Q: How does a nanobody grip a site where lysines and acidic side chains lie among valines, a tyrosine and a proline? It has to cover nonpolar surface without stranding charged groups away from water. The target is an SCP2 sterol-binding domain-containing protein from Acidimicrobiia.

Target sequence: MPKYLSEEWLDLHQELGSRLPEVEGVTAVVEQVVPGSPEGEVRYAVSYRDGQVVAATPGAADDPDVSLTTKYVDAVKLLNGDLDANAEFMSGRMKVAGSTGKLLGVLALQKTPGYEAFRKELAEATEV

Starting nanobody: EVQLVESGGGLVQAGGSLRLSCVASGITFGDDTLAWYRQPPGNERDWVATIDDTLPIYADSVKGRFTVSRDNAKNTLYLQMNSLEPEDTATYYCWDDDNDIWGQGTLVTVSS

The predicted pose of the binder on its target:
Amino acid sequence: MPKYLSEEWLDLHQELGSRLPEVEGVTAVVEQVVPGSPEGEVRYAVSYRDGQVVAATPGAADDPDVSLTTKYVDAVKLLNGDLDANAEFMSGRMKVAGSTGKLLGVLALQKTPGYEAFRKELAEATEV
Amino acid sequence: EVQLVESGGGLVQAGGSLRLSCVASGITFGDDTLAWYRQPPGNERDWVATIDDTLPIYADSVKGRFTVSRDNAKNTLYLQMNSLEPEDTATYYCWDDDNDIWGQGTLVTVSS
């Protein structure tokens, strides 16, 4: 099982995310910044095209539409379904830089049954 | 003069239990995000558990066996370790994520 936030985990994220149902207009490059991880601060990018993941790559994004900062403890809870991404956004625990409009589209995607199935499959195959 | 000091380590047989403590001085833990790490002999430091003001999280290797908790009145972070295995042998470190301060560690040795 790939370790959470590893390159192997990003490959898995991309593979599973490429099978998401299409959602027209959810197209964005989202940078994820995860401070406080076992490896320190981790950065990666997830690229969406019409609701499907087309890339999940390690490292800082060159020109992301939005950058999200989420502490490792919250990121693990989000992966495991113990925390809701919209609630994290509204509470201010998730820090946002860039396009709020693009983010709202991605957050709406995350509420769909197809995304929930993807999240569960990813979590079950992830070692934390 | 800020310090985190771990204690409670020692030698224990497989299947046994230990409770580790980490006491802060010079700071107050409060709502800080706090963690336990461990470094097995000759290996890199591994994450064990993290606690904040909500649900704690655990590495898969210790989930169900270890419990992290805190007592803010005593300014102390705890790790209850049950069903210990030889693979749990390591120096255990306390970390305050919000202040980026580490303790000096306490050695746990689990014999077969």

A: All structures and binding outcomes here come from computation rather than measurement. Numbering runs sequentially along each chain, without an antibody scheme. Initially, the binder's CDR2 lies against the target's helical residues Y72, V73, V76 and K77, while CDR1 and CDR3 meet target K71. The framework reaches target loop residues P38 and V128. Each mutant is compared with the parent sequence, meaning the best design so far.

Q: What does G30K/D97Q do to the binder?

A: It scores far below the parent sequence. G30 in CDR1 has no steady target contact, and D97 in CDR3 only grazes target G36 and K71. The mutant cannot be placed reliably on the target, and those faint original contacts do not explain why. Neither edit can be blamed individually.

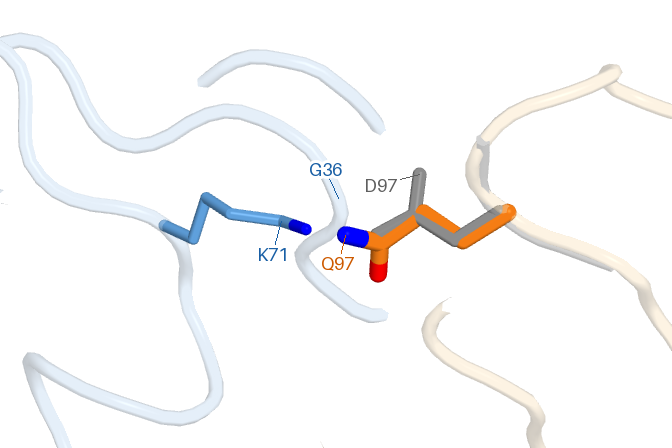
D97Q is overlaid on the parent pose near target G36 and K71, with the old side chain gray, the new one orange and target residues blue. Each close-up shows one of several predicted models, with close polar atoms joined by dashes; the text goes by what most predictions agree on, which may be fewer bonds.

Q: How about two aromatic residues in CDR2, D53Y/T54F?

A: The pair is predicted to be very damaging. Binder D53 only brushes target R93, but binder T54 hydrogen-bonds to target K77. Phenylalanine has no hydroxyl to accept that bond, which may contribute, as may the added bulk. No dependable arrangement emerges to distinguish these possibilities.

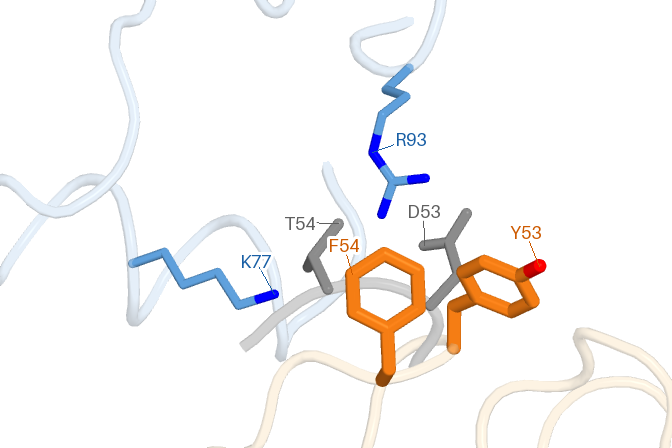
D53Y/T54F is overlaid on the parent pose beside target K77 and R93.

Q: What happens with I57L, which swaps one isomer for another?

A: The modelled interaction gets much weaker. I57 in CDR2 nestles against target Y72, V73, V76 and K77. Leucine is similarly hydrophobic but branches farther from the backbone, and the mutant has no well-defined placement. This suggests that the patch is sensitive to shape.

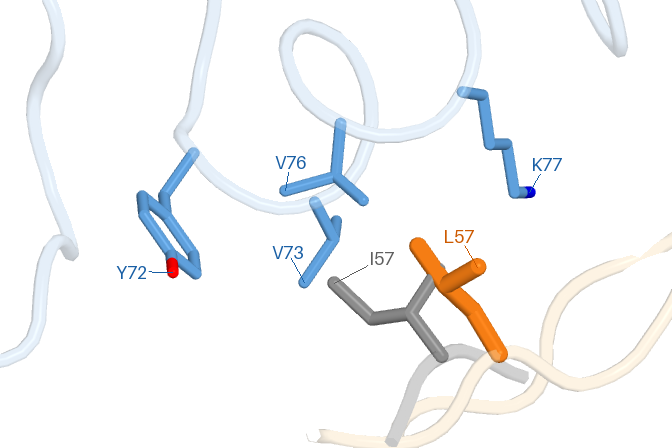
I57L is shown with target Y72, V73, V76 and K77.

Q: And D97N by itself in CDR3?

A: It is predicted to diminish binding sharply. Asparagine removes the charge while keeping nearly the same size. The aspartate makes only glancing contact with target G36 and K71, so the contacts offer little explanation for why the mutant's docking becomes uncertain.

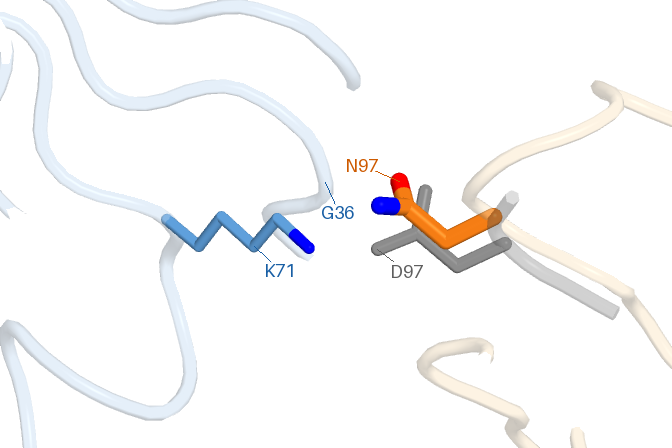
D97N appears beside target G36 and K71.

Q: How does T33S/D53L fare?

A: This mutant scores far below the parent sequence and has no trustworthy bound geometry. T33 in CDR1 originally hydrogen-bonds to target K71. Serine keeps the hydroxyl but loses a methyl group that might orient it, while D53L removes a negative charge near target R93. Either change could matter.

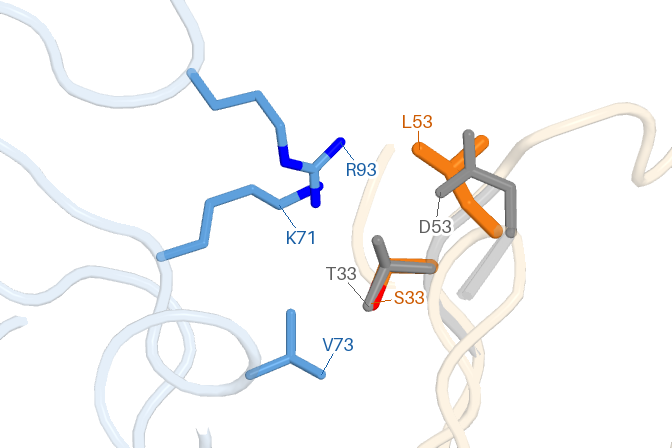
T33S/D53L is superimposed on the parent pose with target K71, V73 and R93.

Q: What does L55Y do in CDR2?

A: It is predicted to boost binding and enters the parent sequence. Leucine rests against target D82 and makes a backbone hydrogen bond with target K77. Tyrosine lies against target V73, K77 and D82 and hydrogen-bonds to N80 and D82. A ring tipped with a hydroxyl plausibly suits this boundary between nonpolar and polar surface. Elsewhere, binder Y37 gains a hydrogen bond to the backbone of target P38, while binder T33 loses its bond to target K71.

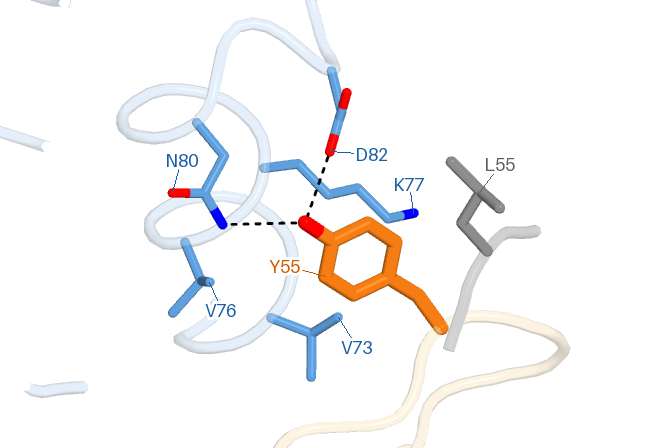
L55Y is shown among target V73, V76, K77, N80 and D82.

Q: With Y55 in the binder, what follows from I51V/D52T?

A: These CDR2 edits are predicted to destabilize the complex greatly, leaving its arrangement unresolved. Binder I51 hardly meets target V73, whereas binder D52 sits against it and forms a salt bridge with target K77. Losing that bridge may outweigh any relief from repulsion by target D74, although the two edits are not separated.

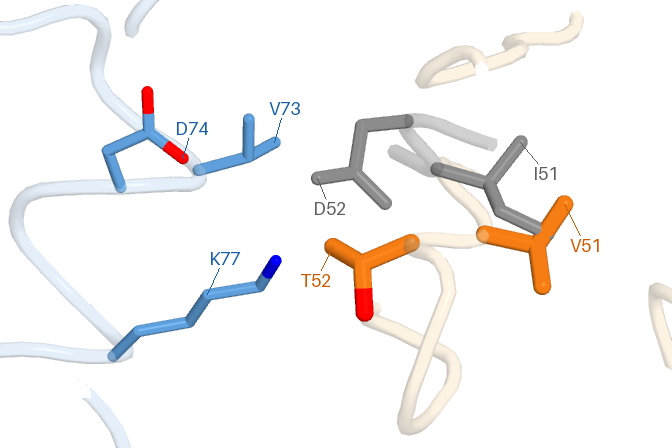
I51V/D52T appears with target V73, D74 and K77.

Q: What about shortening two CDR2 side chains with I57V/Y58A?

A: The modelled interaction gets weaker. Valine keeps the contacts with target Y72, V73 and V76 but no longer reaches V128, which binder position 58 only skims before and after. The salt bridge from binder D52 to target K77 disappears, as does the hydrogen bond from binder Y55 to target N80. New contacts from binder W47 and T50 apparently do not compensate.

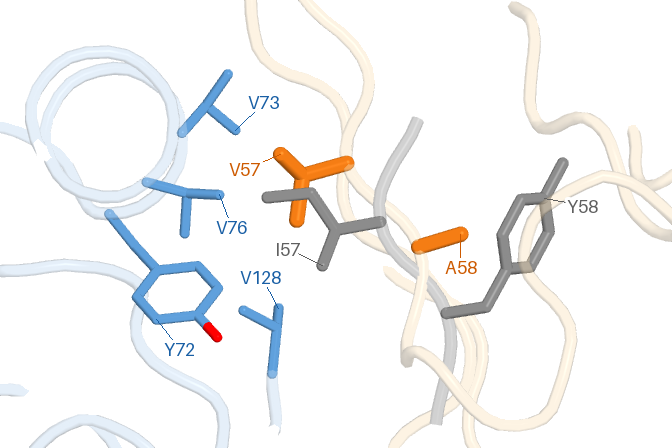
I57V/Y58A is drawn with target Y72, V73, V76 and V128.

Q: And a larger side chain, I57W?

A: It is predicted to be severely damaging. Isoleucine fits against target Y72, V73, V76 and V128, while tryptophan yields no credible placement. Together with the leucine result, this suggests that isoleucine's particular contour matters more than hydrophobic area.

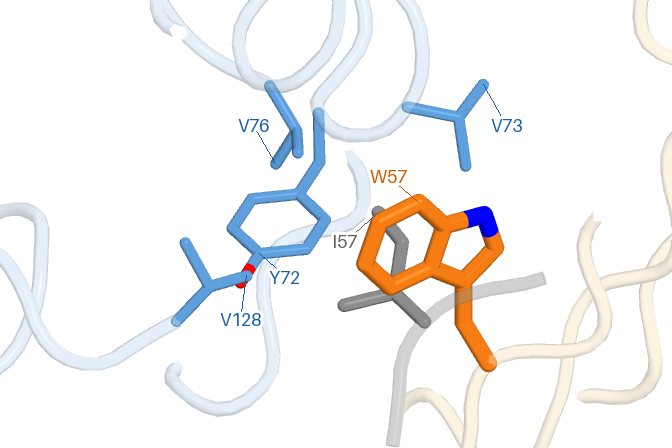
I57W is shown against target Y72, V73, V76 and V128.

Q: How does D97N behave now that the binder carries Y55?

A: Again it scores far below the parent sequence, with no reliable docking. Binder D97 here merely brushes target G36, so the size of the penalty remains unexplained.

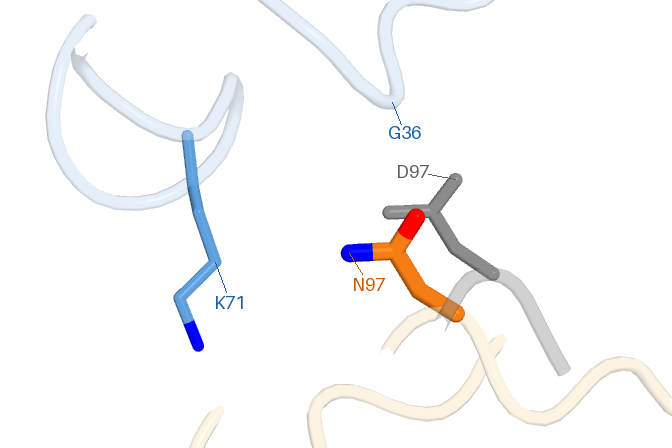
D97N is drawn near target G36 and K71.

Q: What about D97Q alone?

A: It is predicted to be advantageous and is carried forward. Where aspartate hardly reaches the target, glutamine hydrogen-bonds to the backbone of target P35 and leans on K71. Since asparagine is also a neutral amide, the likely advantage is the reach of glutamine's extra methylene. Binder T33 regains its hydrogen bond to target K71, while binder Y37 loses its bond to target P38.

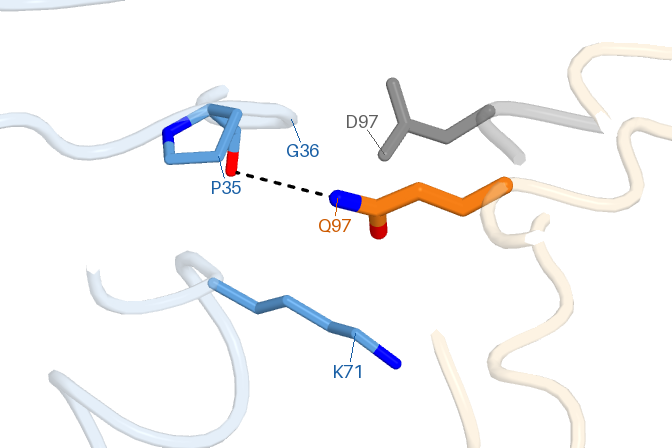
D97Q is shown with target P35, G36 and K71.

Q: What does a positive charge do in CDR2, with Y55R?

A: It is predicted to diminish binding greatly. Tyrosine rests along target K77 and D82 and hydrogen-bonds to N80 and D82. Arginine could in principle pair with target D82, but it lacks the ring and brings like charge toward target K77. That explanation is tentative, because the mutant's position is uncertain.

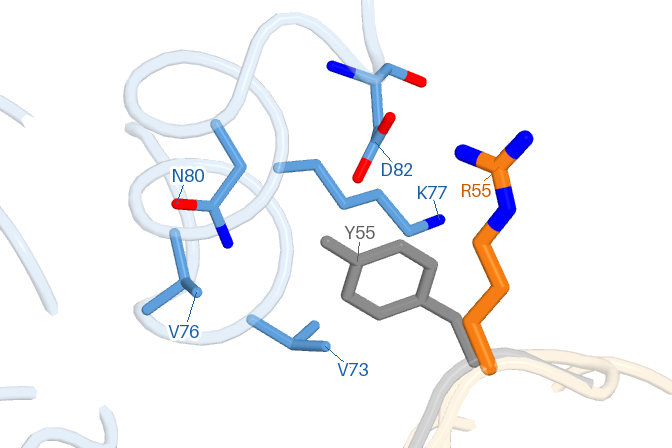
Y55R is overlaid on the parent pose near target V73, V76, K77, N80 and D82.

Q: How does G30K fare as a single edit?

A: It is predicted to be tolerated, scoring about level with the parent sequence, and is not kept. Neither glycine nor lysine makes lasting target contact from this CDR1 position. This mutant contains both K30 and Q97, a pair that scores so poorly in the starting binder. The only other difference is Y55, so the pair's effect appears to depend on its background.

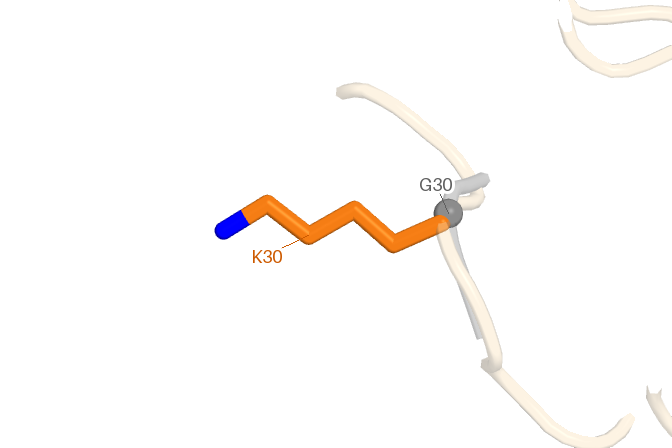
G30K is shown with no target residue close enough to draw.

Q: What comes of T50V/D98N, in CDR2 and CDR3?

A: The modelled interaction gets stronger, and both edits join the parent sequence. Binder T50 sits against target V73, whereas valine only grazes target Y72 and V73. At binder position 98, a salt bridge with target K71 becomes a hydrogen bond. Framework K63 also gains a hydrogen bond to the backbone of target V128, though it nears the like-charged target K3. Less polar side chains may cost less to remove from water, but the contacts do not clearly explain the gain or assign it to either edit.

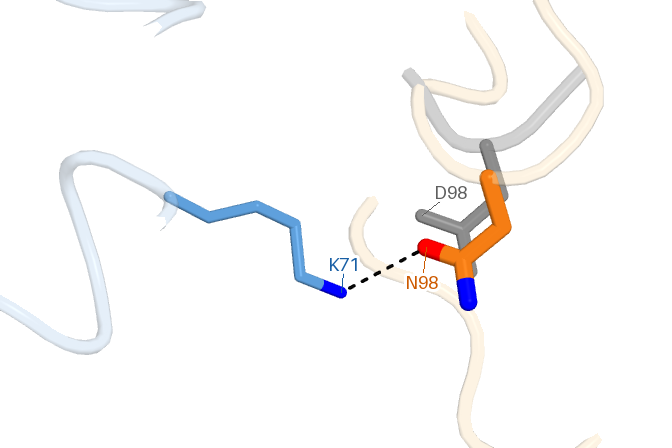
D98N is shown beside target K71.

Q: And D52P in CDR2?

A: It is predicted to destabilize the complex severely, and no convincing bound arrangement remains. Aspartate touches target V73 and pairs with target K77. Proline removes the charge and constrains the backbone. The earlier mutant containing D52T also lacks this carboxylate, which is consistent with the salt bridge being important.

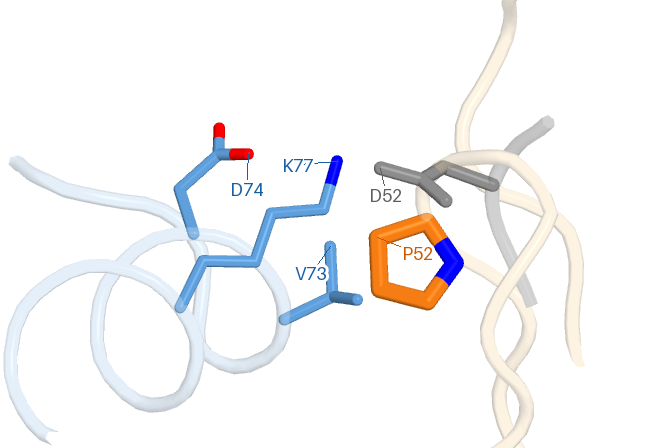
D52P is superimposed on the parent pose with target V73, D74 and K77.

Q: How does Y55H/I57L compare?

A: It scores far below the parent sequence, with its docking unresolved. Histidine may be too short to reproduce tyrosine's hydrogen bonds to target N80 and D82, while leucine alters the shape facing target Y72, V73 and V76. I57L alone is already predicted to be very damaging in the starting binder, so histidine's share is unknown.

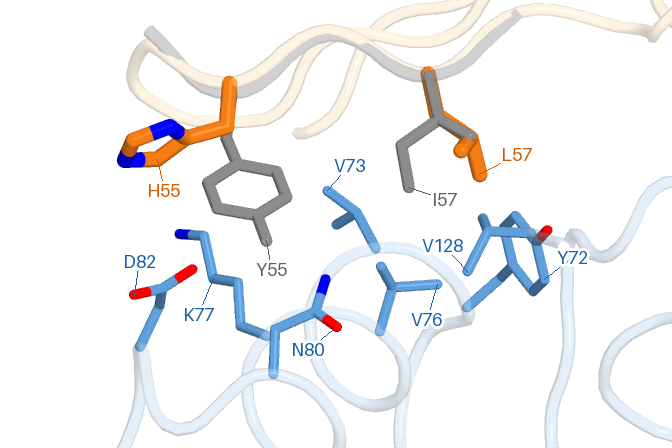
Y55H/I57L is overlaid on the parent pose among target Y72, V73, V76, K77, N80 and D82.

Q: What does V50F do in CDR2?

A: The modelled interaction gets much weaker. Valine only skims target Y72 and V73, while phenylalanine presses against both and reaches target P38. However, binder W47 and I57 lose contact with target Y72, and binder T33 no longer rests against target K71. The ring seems to displace its neighbours, and gains such as a salt bridge from binder D52 to target K71 apparently cannot repay that.

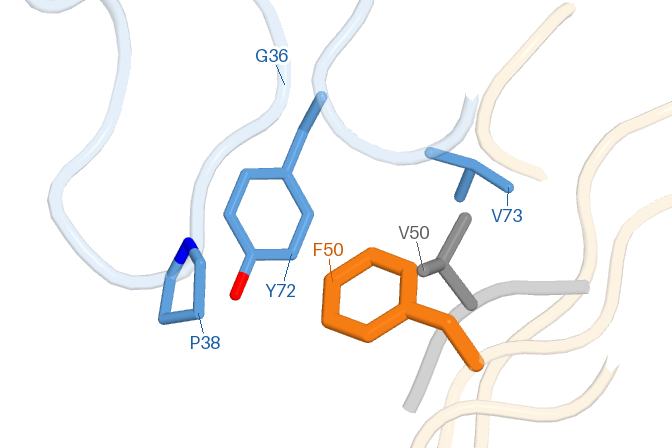
V50F is drawn with target G36, P38, Y72 and V73.

Q: Which design comes out best overall?

A: The nanobody carrying T50V/L55Y/D97Q/D98N scores far above the starting design, and its interface is predicted with confidence.

Its sequence: EVQLVESGGGLVQAGGSLRLSCVASGITFGDDTLAWYRQPPGNERDWVAVIDDTYPIYADSVKGRFTVSRDNAKNTLYLQMNSLEPEDTATYYCWDQNNDIWGQGTLVTVSS

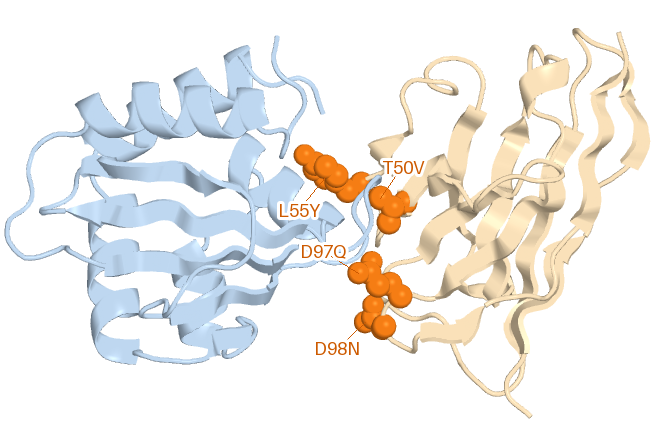
The whole final complex shows the target in pale blue and the binder in pale orange, with side chains that differ from the start as orange spheres.

Q: What does this target want from a binder?

A: The predictions favor a closely fitted hydrophobic centre with polar partners around it. In CDR2, that means isoleucine at 57 against target Y72, V73 and V76, aspartate at 52 to pair with target K77, and tyrosine at 55 to hydrogen-bond to target N80 and D82. Around target K71, they favor hydrogen bonds from binder T33 and N98, with binder Q97 long enough to reach the backbone of target P35. Binder W47 covers target P38 and Y72, and binder W95 meets target G36, though no mutant tests either tryptophan.

The predictions argue against reshaping binder position 57, removing the carboxylate at 52, or placing arginine at 55 or asparagine at 97. They also favor a small side chain at 50, where a bulky ring appears to make its contacts at its neighbours' expense.